The starting design was an 86-residue minibinder that laid its fourth helix against a largely helical patch of its target, a BD-FAE-like domain-containing protein from Alphaproteobacteria, or possibly one domain of that protein.

Target sequence: MTELCEETWIAKGDVVADFDAAYDNRAAVADAAAFGPRWQADATAFRERCREEGRAEIGIPYGSGSRERYDLFRPASEARGLVVFIHGGYWKSQDVENFSHFAGGPLACGYAVALPEYTLCPETTIPNITREIGTCLDHVAERVSGPIRLSGHSAGGHLATRMLCTDAPIAESTAKRVDRVVSISGLHDLRPIMRTAMNDVLGLDLQTARAESPALLEPRPGAELVCVVGANELPELRRQNALLANVWCGFGLKTRAFEVSDRHHLDVIDGLCEADSALTRLLVV

Starting design: MTKEEKELQERVVKQWKEFLKDYPDDYLVKEEDVDKVVDVMYEIFKENGVDISKETLREMLAKAKNLNYLQAFYFLFFMMLHYLRR

Along that binder helix, Q71 rested on target P37, Y74 covered A33, A34 and P37, and F75 lay across Q40 and A41. Further on, binder F78 leaned against target R38, M79 met A41, and H82 hydrogen-bonded to D42 while also touching A45. All structures and binding effects described here came from computation, and none was measured. Each design was made from, and compared with, the best one up to that point, called the parent.

## Design 1: F78E

The first replacement put glutamate in place of binder F78, whose ring lay against target R38. Carrying F78E, the binder was predicted to attach about as firmly as before, and the parent was retained. E78 formed a salt bridge with R38 and touched A41 and D42, while binder K63 reached target T44 and paired with E48. The new attractions may have been offset by the loss of the ring and by repulsion from the nearby, equally negative D42.

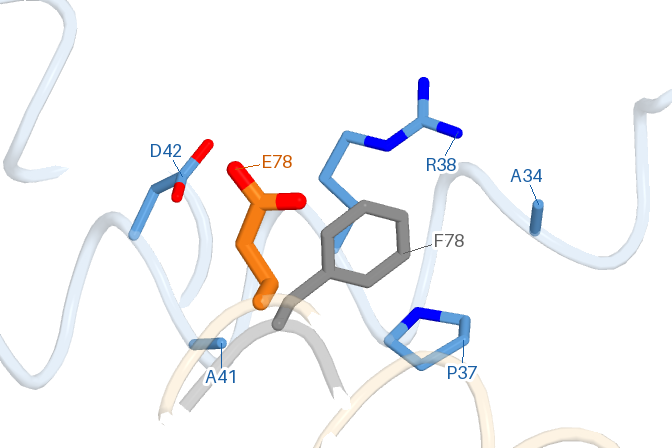
F78E near target A34, P37, R38, A41 and D42, with the old side chain in gray, the new one in orange and target residues in blue. Only one of the repeated predictions is pictured each time, with dashes for its possible hydrogen bonds; the discussion ignores those that don't recur across predictions.

## Design 2: A64I, Q71L and M79A

Binder A64, in a loop, only grazed target Q40, whereas Q71 and M79 rested on P37 and A41, respectively. With the parent as the baseline, A64I, Q71L and M79A together lowered predicted affinity and were discarded. I64 and L71 kept much the same contacts as their predecessors, but A79 hardly reached A41, and the binder shifted on the target. Shortening the methionine may have removed a support, although the three effects could not be separated.

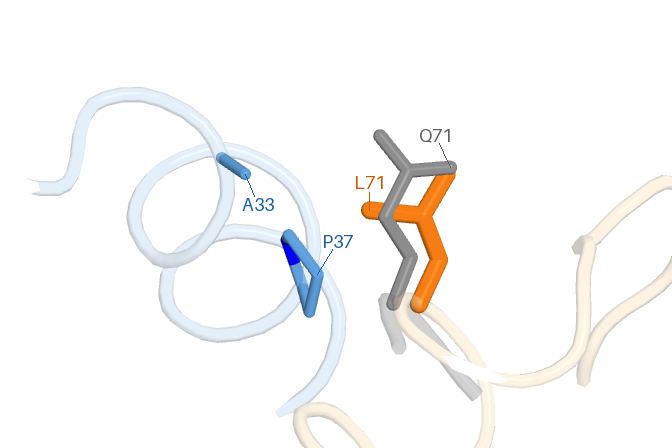
Q71L beside target A33 and P37.

## Design 3: L67I

Binder L67, another loop residue that brushed target Q40, was exchanged for its isomer isoleucine. In the L67I mutant, modelled target binding was roughly preserved, and the parent stayed in place. I67 made no lasting contact with the target, which suggested that the leucine's faint touch had contributed little.

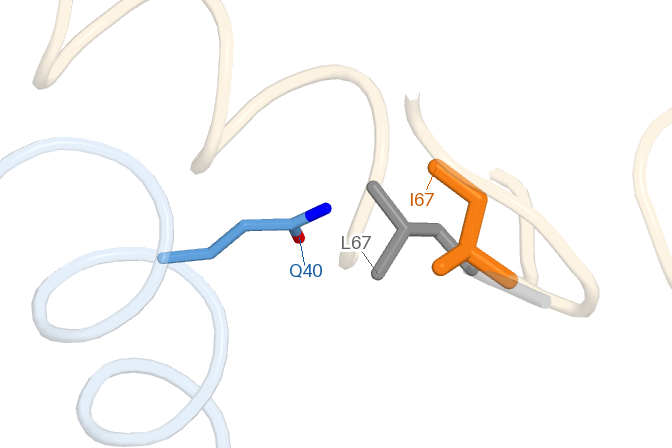
L67I beside target Q40.

## Design 4: Y74L, F75H and M79Y

This design altered binder Y74, F75 and M79, which between them covered the target from A33 to A41. Had Y74L, F75H and M79Y gone ahead, the parent would have remained by far the better predicted binder, so none was kept. L74 no longer reached target A33, H75 lay against P37, Q40 and A41, and Y79 left A41 for T44 and A45, hydrogen-bonding to E48. Binder K63 again engaged T44 and E48. The added polar contacts apparently could not make up for disturbing the nonpolar cover over the alanines, though no single replacement could be blamed.

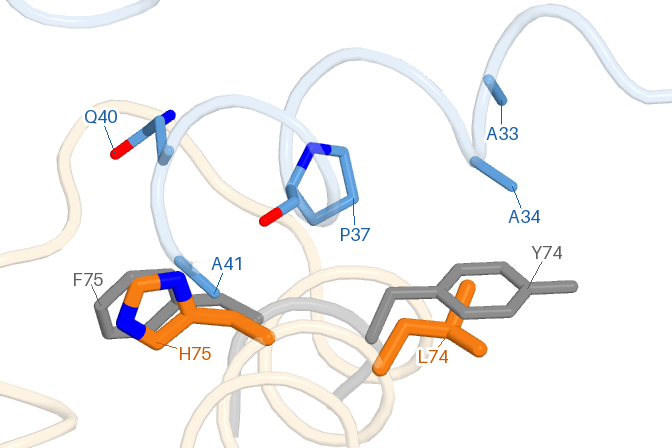
F75H and Y74L with target A33, A34, P37, Q40 and A41.

## Design 5: L67F

Binder L67, still at the fringe of target Q40, was next replaced with phenylalanine. The computed L67F variant seemed to bind more strongly than the parent, and became the new parent. F67 settled against target P37, which binder F75 now touched as well. Aromatic faces stack well against proline rings, and the larger side chain probably reached a surface that leucine and isoleucine had missed.

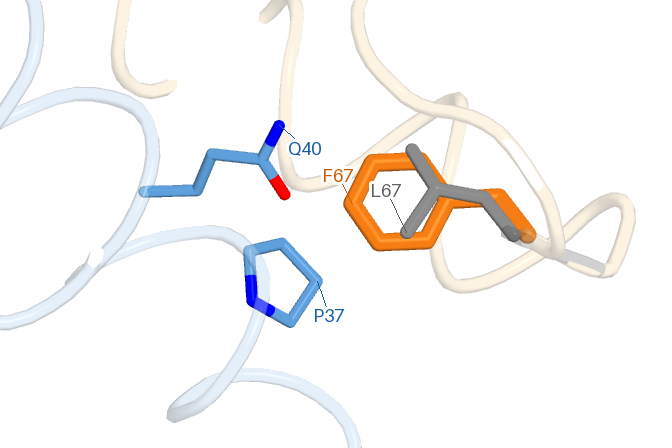
L67F with target P37 and Q40.

## Design 6: F75E

Binder F75, now spanning target P37, Q40 and A41, was changed to glutamate. With F75E, the binder was expected to attach far less firmly, and the replacement was dropped. E75 offered only a hydrogen bond to Q40, while binder F67 lost its hold on P37 and M79 its hold on A41. A charged group was probably ill suited to this mostly nonpolar surface, and the ring seemed to have supported its neighbours' packing as well as its own.

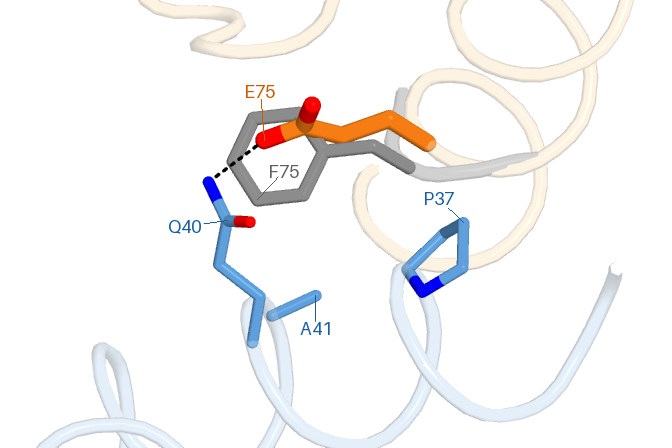
F75E with target P37, Q40 and A41.

## Design 7: F78N

Asparagine took the place of binder F78, the ring against target R38. Relative to the parent, F78N reduced computed affinity and was not carried forward. N78 still touched R38, and binder K63 paired with target E48, but Y74 slipped off A33 and F75 off P37. A small neutral amide supplied neither the broad face of phenylalanine nor the charge of glutamate, which could explain why it fell short where F78E had held level.

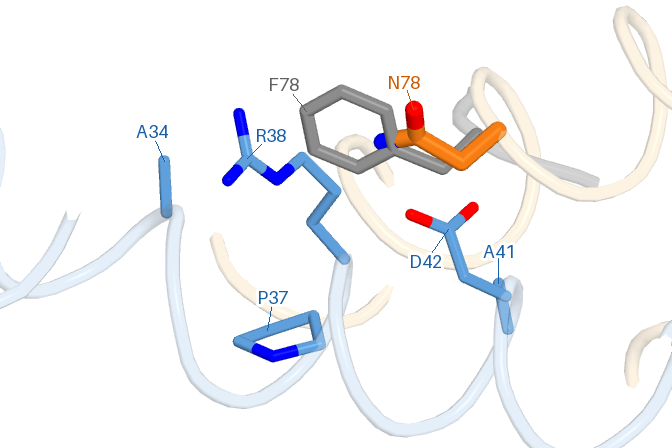
F78N among target A34, P37, R38, A41 and D42.

## Design 8: Y27G, V40T and F67L

Y27G and V40T changed binder residues in a loop and the second helix, neither in regular contact with the target, while F67L withdrew the ring from target P37. Predicted binding was enhanced in this triple mutant, which became the parent. G27 and T40 stayed clear of the target, L67 again only skimmed Q40, and F75 lost P37, but binder K63 lay against target T44 and formed a salt bridge with E48.

Because the leucine was restored, this design differed from the start only by Y27G and V40T. One or both may have adjusted the fold that presents the interface. The K63 salt bridge was an incomplete explanation, having also appeared in designs that brought no gain.

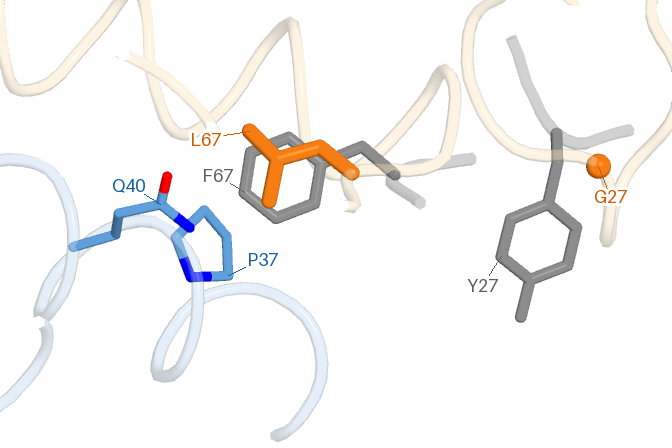
F67L and Y27G, with target P37 and Q40.

## Design 9: K63E, A64P and L67E

Binder K63, on the third helix, now held target T44 and E48, while A64 and L67 lightly touched Q40. With K63E, A64P and L67E installed, the design was outperformed by its parent in predicted binding and was set aside. None of the new residues kept a dependable target contact. Binder K65 also lost a backbone hydrogen bond that it had made to Q40 in the parent, although H82 gained target A41. Reversing the charge opposite E48 and stiffening the loop with proline were both plausible causes, but neither was tested alone.

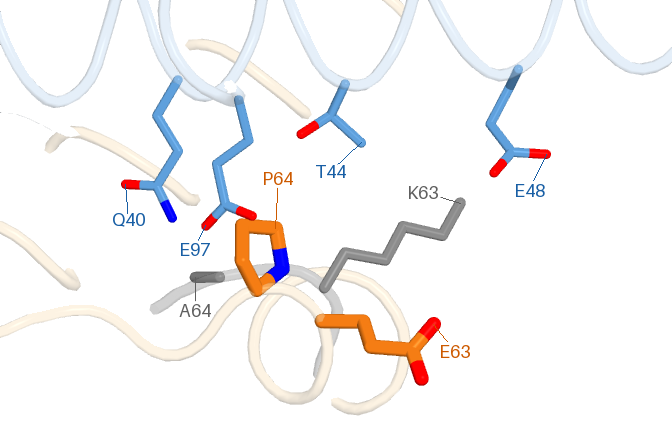
K63E and A64P near target Q40, T44, E48 and E97.

## Design 10: A64Y

The small binder residue A64, at the edge of target Q40, was enlarged to tyrosine. The A64Y variant appeared in the models to bind much less strongly than the parent and was rejected. Y64 pressed against Q40 and hydrogen-bonded to T44, and binder H82 touched A41. However, binder K63 no longer packed against target E48, and K65 lost both its backbone bond to Q40 and its salt bridge to E97. The bulky ring probably made its own contacts by displacing the lysines on either side.

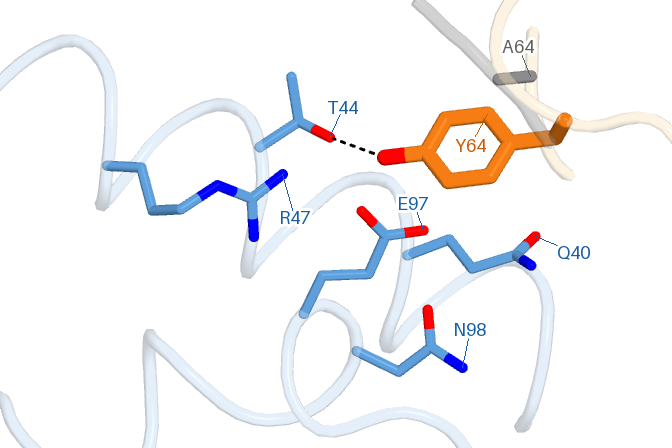
A64Y among target Q40, T44, R47, E97 and N98.

## Design 11: Y74K

Lysine replaced binder Y74, which covered target A33, A34 and P37. Bearing Y74K, the binder was predicted to hold the target less firmly, so the tyrosine was retained. K74 formed a salt bridge with target D31 and still touched A34 and P37, but not A33, while binder L67 closed on Q40. A probably solvent-exposed ion pair seemed a poor exchange for a flat ring over small nonpolar residues.

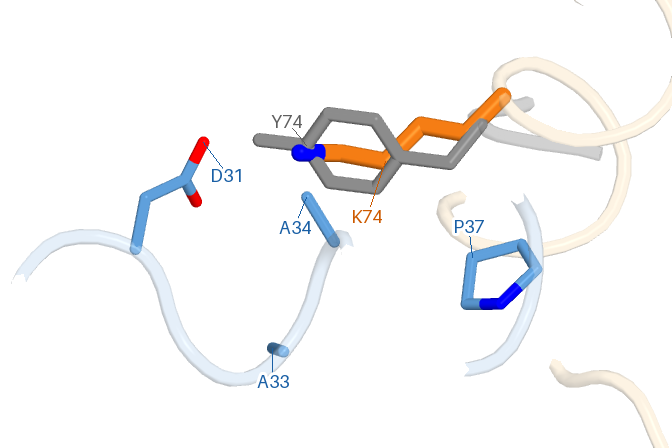
Y74K with target D31, A33, A34 and P37.

## Design 12: K63I, K65G and F78Y

Binder K63 engaged target T44 and E48, K65 engaged Q40 and E97, and F78 lay on R38. Against the parent, the combination of K63I, K65G and F78Y lowered expected affinity and was not adopted. I63 only just reached T44, G65 lost touch with the target, and Y78 kept the contact with R38. The removal of both lysine salt bridges was the likeliest cause, though a more flexible loop or the tyrosine hydroxyl could have contributed.

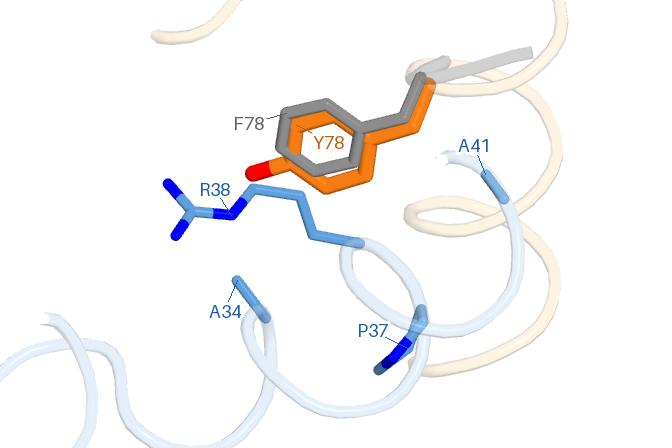
F78Y with target A34, P37, R38 and A41.

## Design 13: H82R

Binder H82, which hydrogen-bonded to target D42 and touched A45, was changed to arginine. Modelled binding was diminished in the H82R mutant, and the parent was kept. R82 formed a salt bridge with D42 and still met A45, and binder L67 moved against Q40. The new positive charge lay close to target R49, however, and the long side chain may have fitted less neatly than the compact ring.

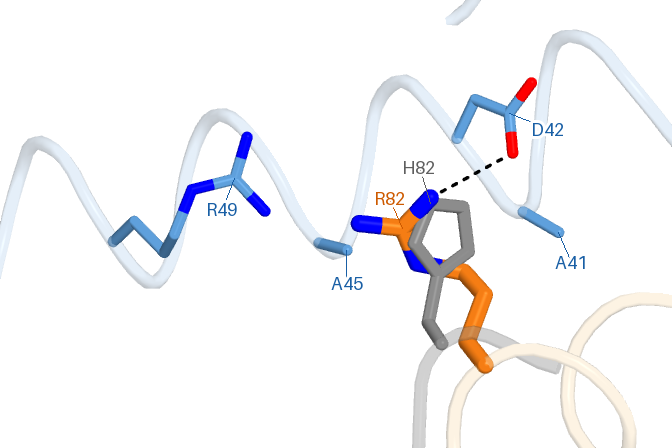
H82R with target A41, D42, A45 and R49.

## Design 14: W16F

Binder W16, in the first helix and without any persistent target contact, was replaced by phenylalanine. On taking up W16F, the binder surpassed its parent in predicted binding, and this design became the new parent. F16 likewise stayed off the target, and the only new contact was between binder L67 and target Q40. That contact had also arisen with Y74K and H82R, so it did not explain the gain. An indirect effect on the packing of the binder's helices was possible.

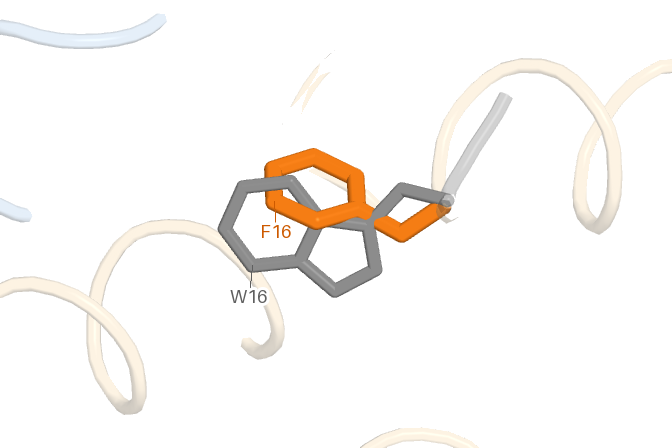
W16F, with no target residue close enough to be drawn.

## Design 15: H82K

Binder H82, still bonded to target D42 and resting on A45, was changed to lysine. The H82K variant was computed to bind less strongly than the parent and was not retained. K82 paired with D42 and touched A41, but gave up A45. Since lysine fell short without evident crowding of target R49, repulsion alone could not account for both replacements here. More probably, histidine combined a hydrogen bond and close packing in a way that long, flexible cations did not.

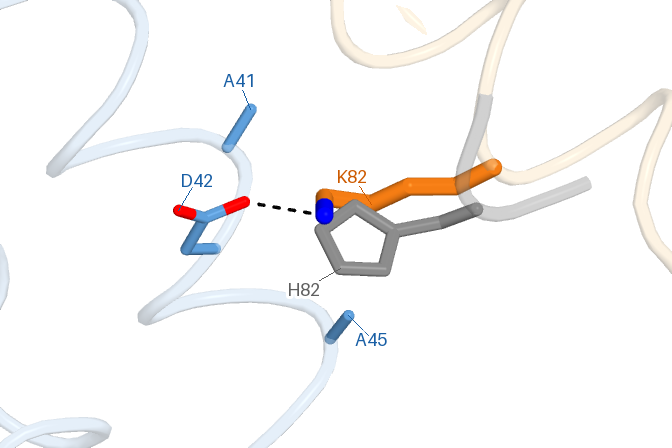
H82K with target A41, D42 and A45.

## The final design and the target's preferences

The best design overall was design 14, which carried W16F, Y27G and V40T. It was predicted to bind far better than the start, with a confidently modelled interface, although none of these replacements touched the target.

Final design: MTKEEKELQERVVKQFKEFLKDYPDDGLVKEEDVDKVVDTMYEIFKENGVDISKETLREMLAKAKNLNYLQAFYFLFFMMLHYLRR

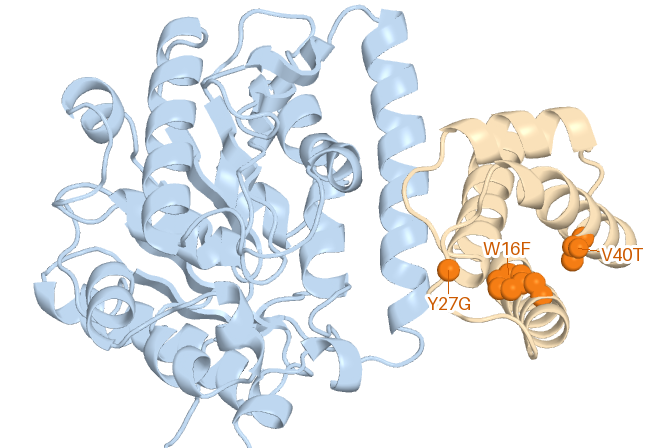
The final complex, with the target in pale blue, the binder in pale orange and the side chains that differ from the start as orange spheres.

The predictions favored broad, uncharged side chains over the target's alanines and proline, above all binder F75 on Q40 and A41 and Y74 on A33, A34 and P37. Binder Q71 and M79 flanked these, but were never varied alone. Position 78, facing target R38, accepted phenylalanine or glutamate but did less well with asparagine, and position 82 preferred histidine opposite D42 and A45. At the edge, the models favored lysines at binder positions 63 and 65 for target E48 and E97, with a small residue between them, although the lysines were changed only in combinations. Position 67 was more permissive, with phenylalanine helping in one background and leucine serving in the best.

The predictions argued against charge at binder positions 74 and 75, bulk at 64 and long cations at 82. A new salt bridge or hydrogen bond generally failed to pay for disturbed packing, and the lasting gains came from keeping the contact residues while changing the scaffold behind them.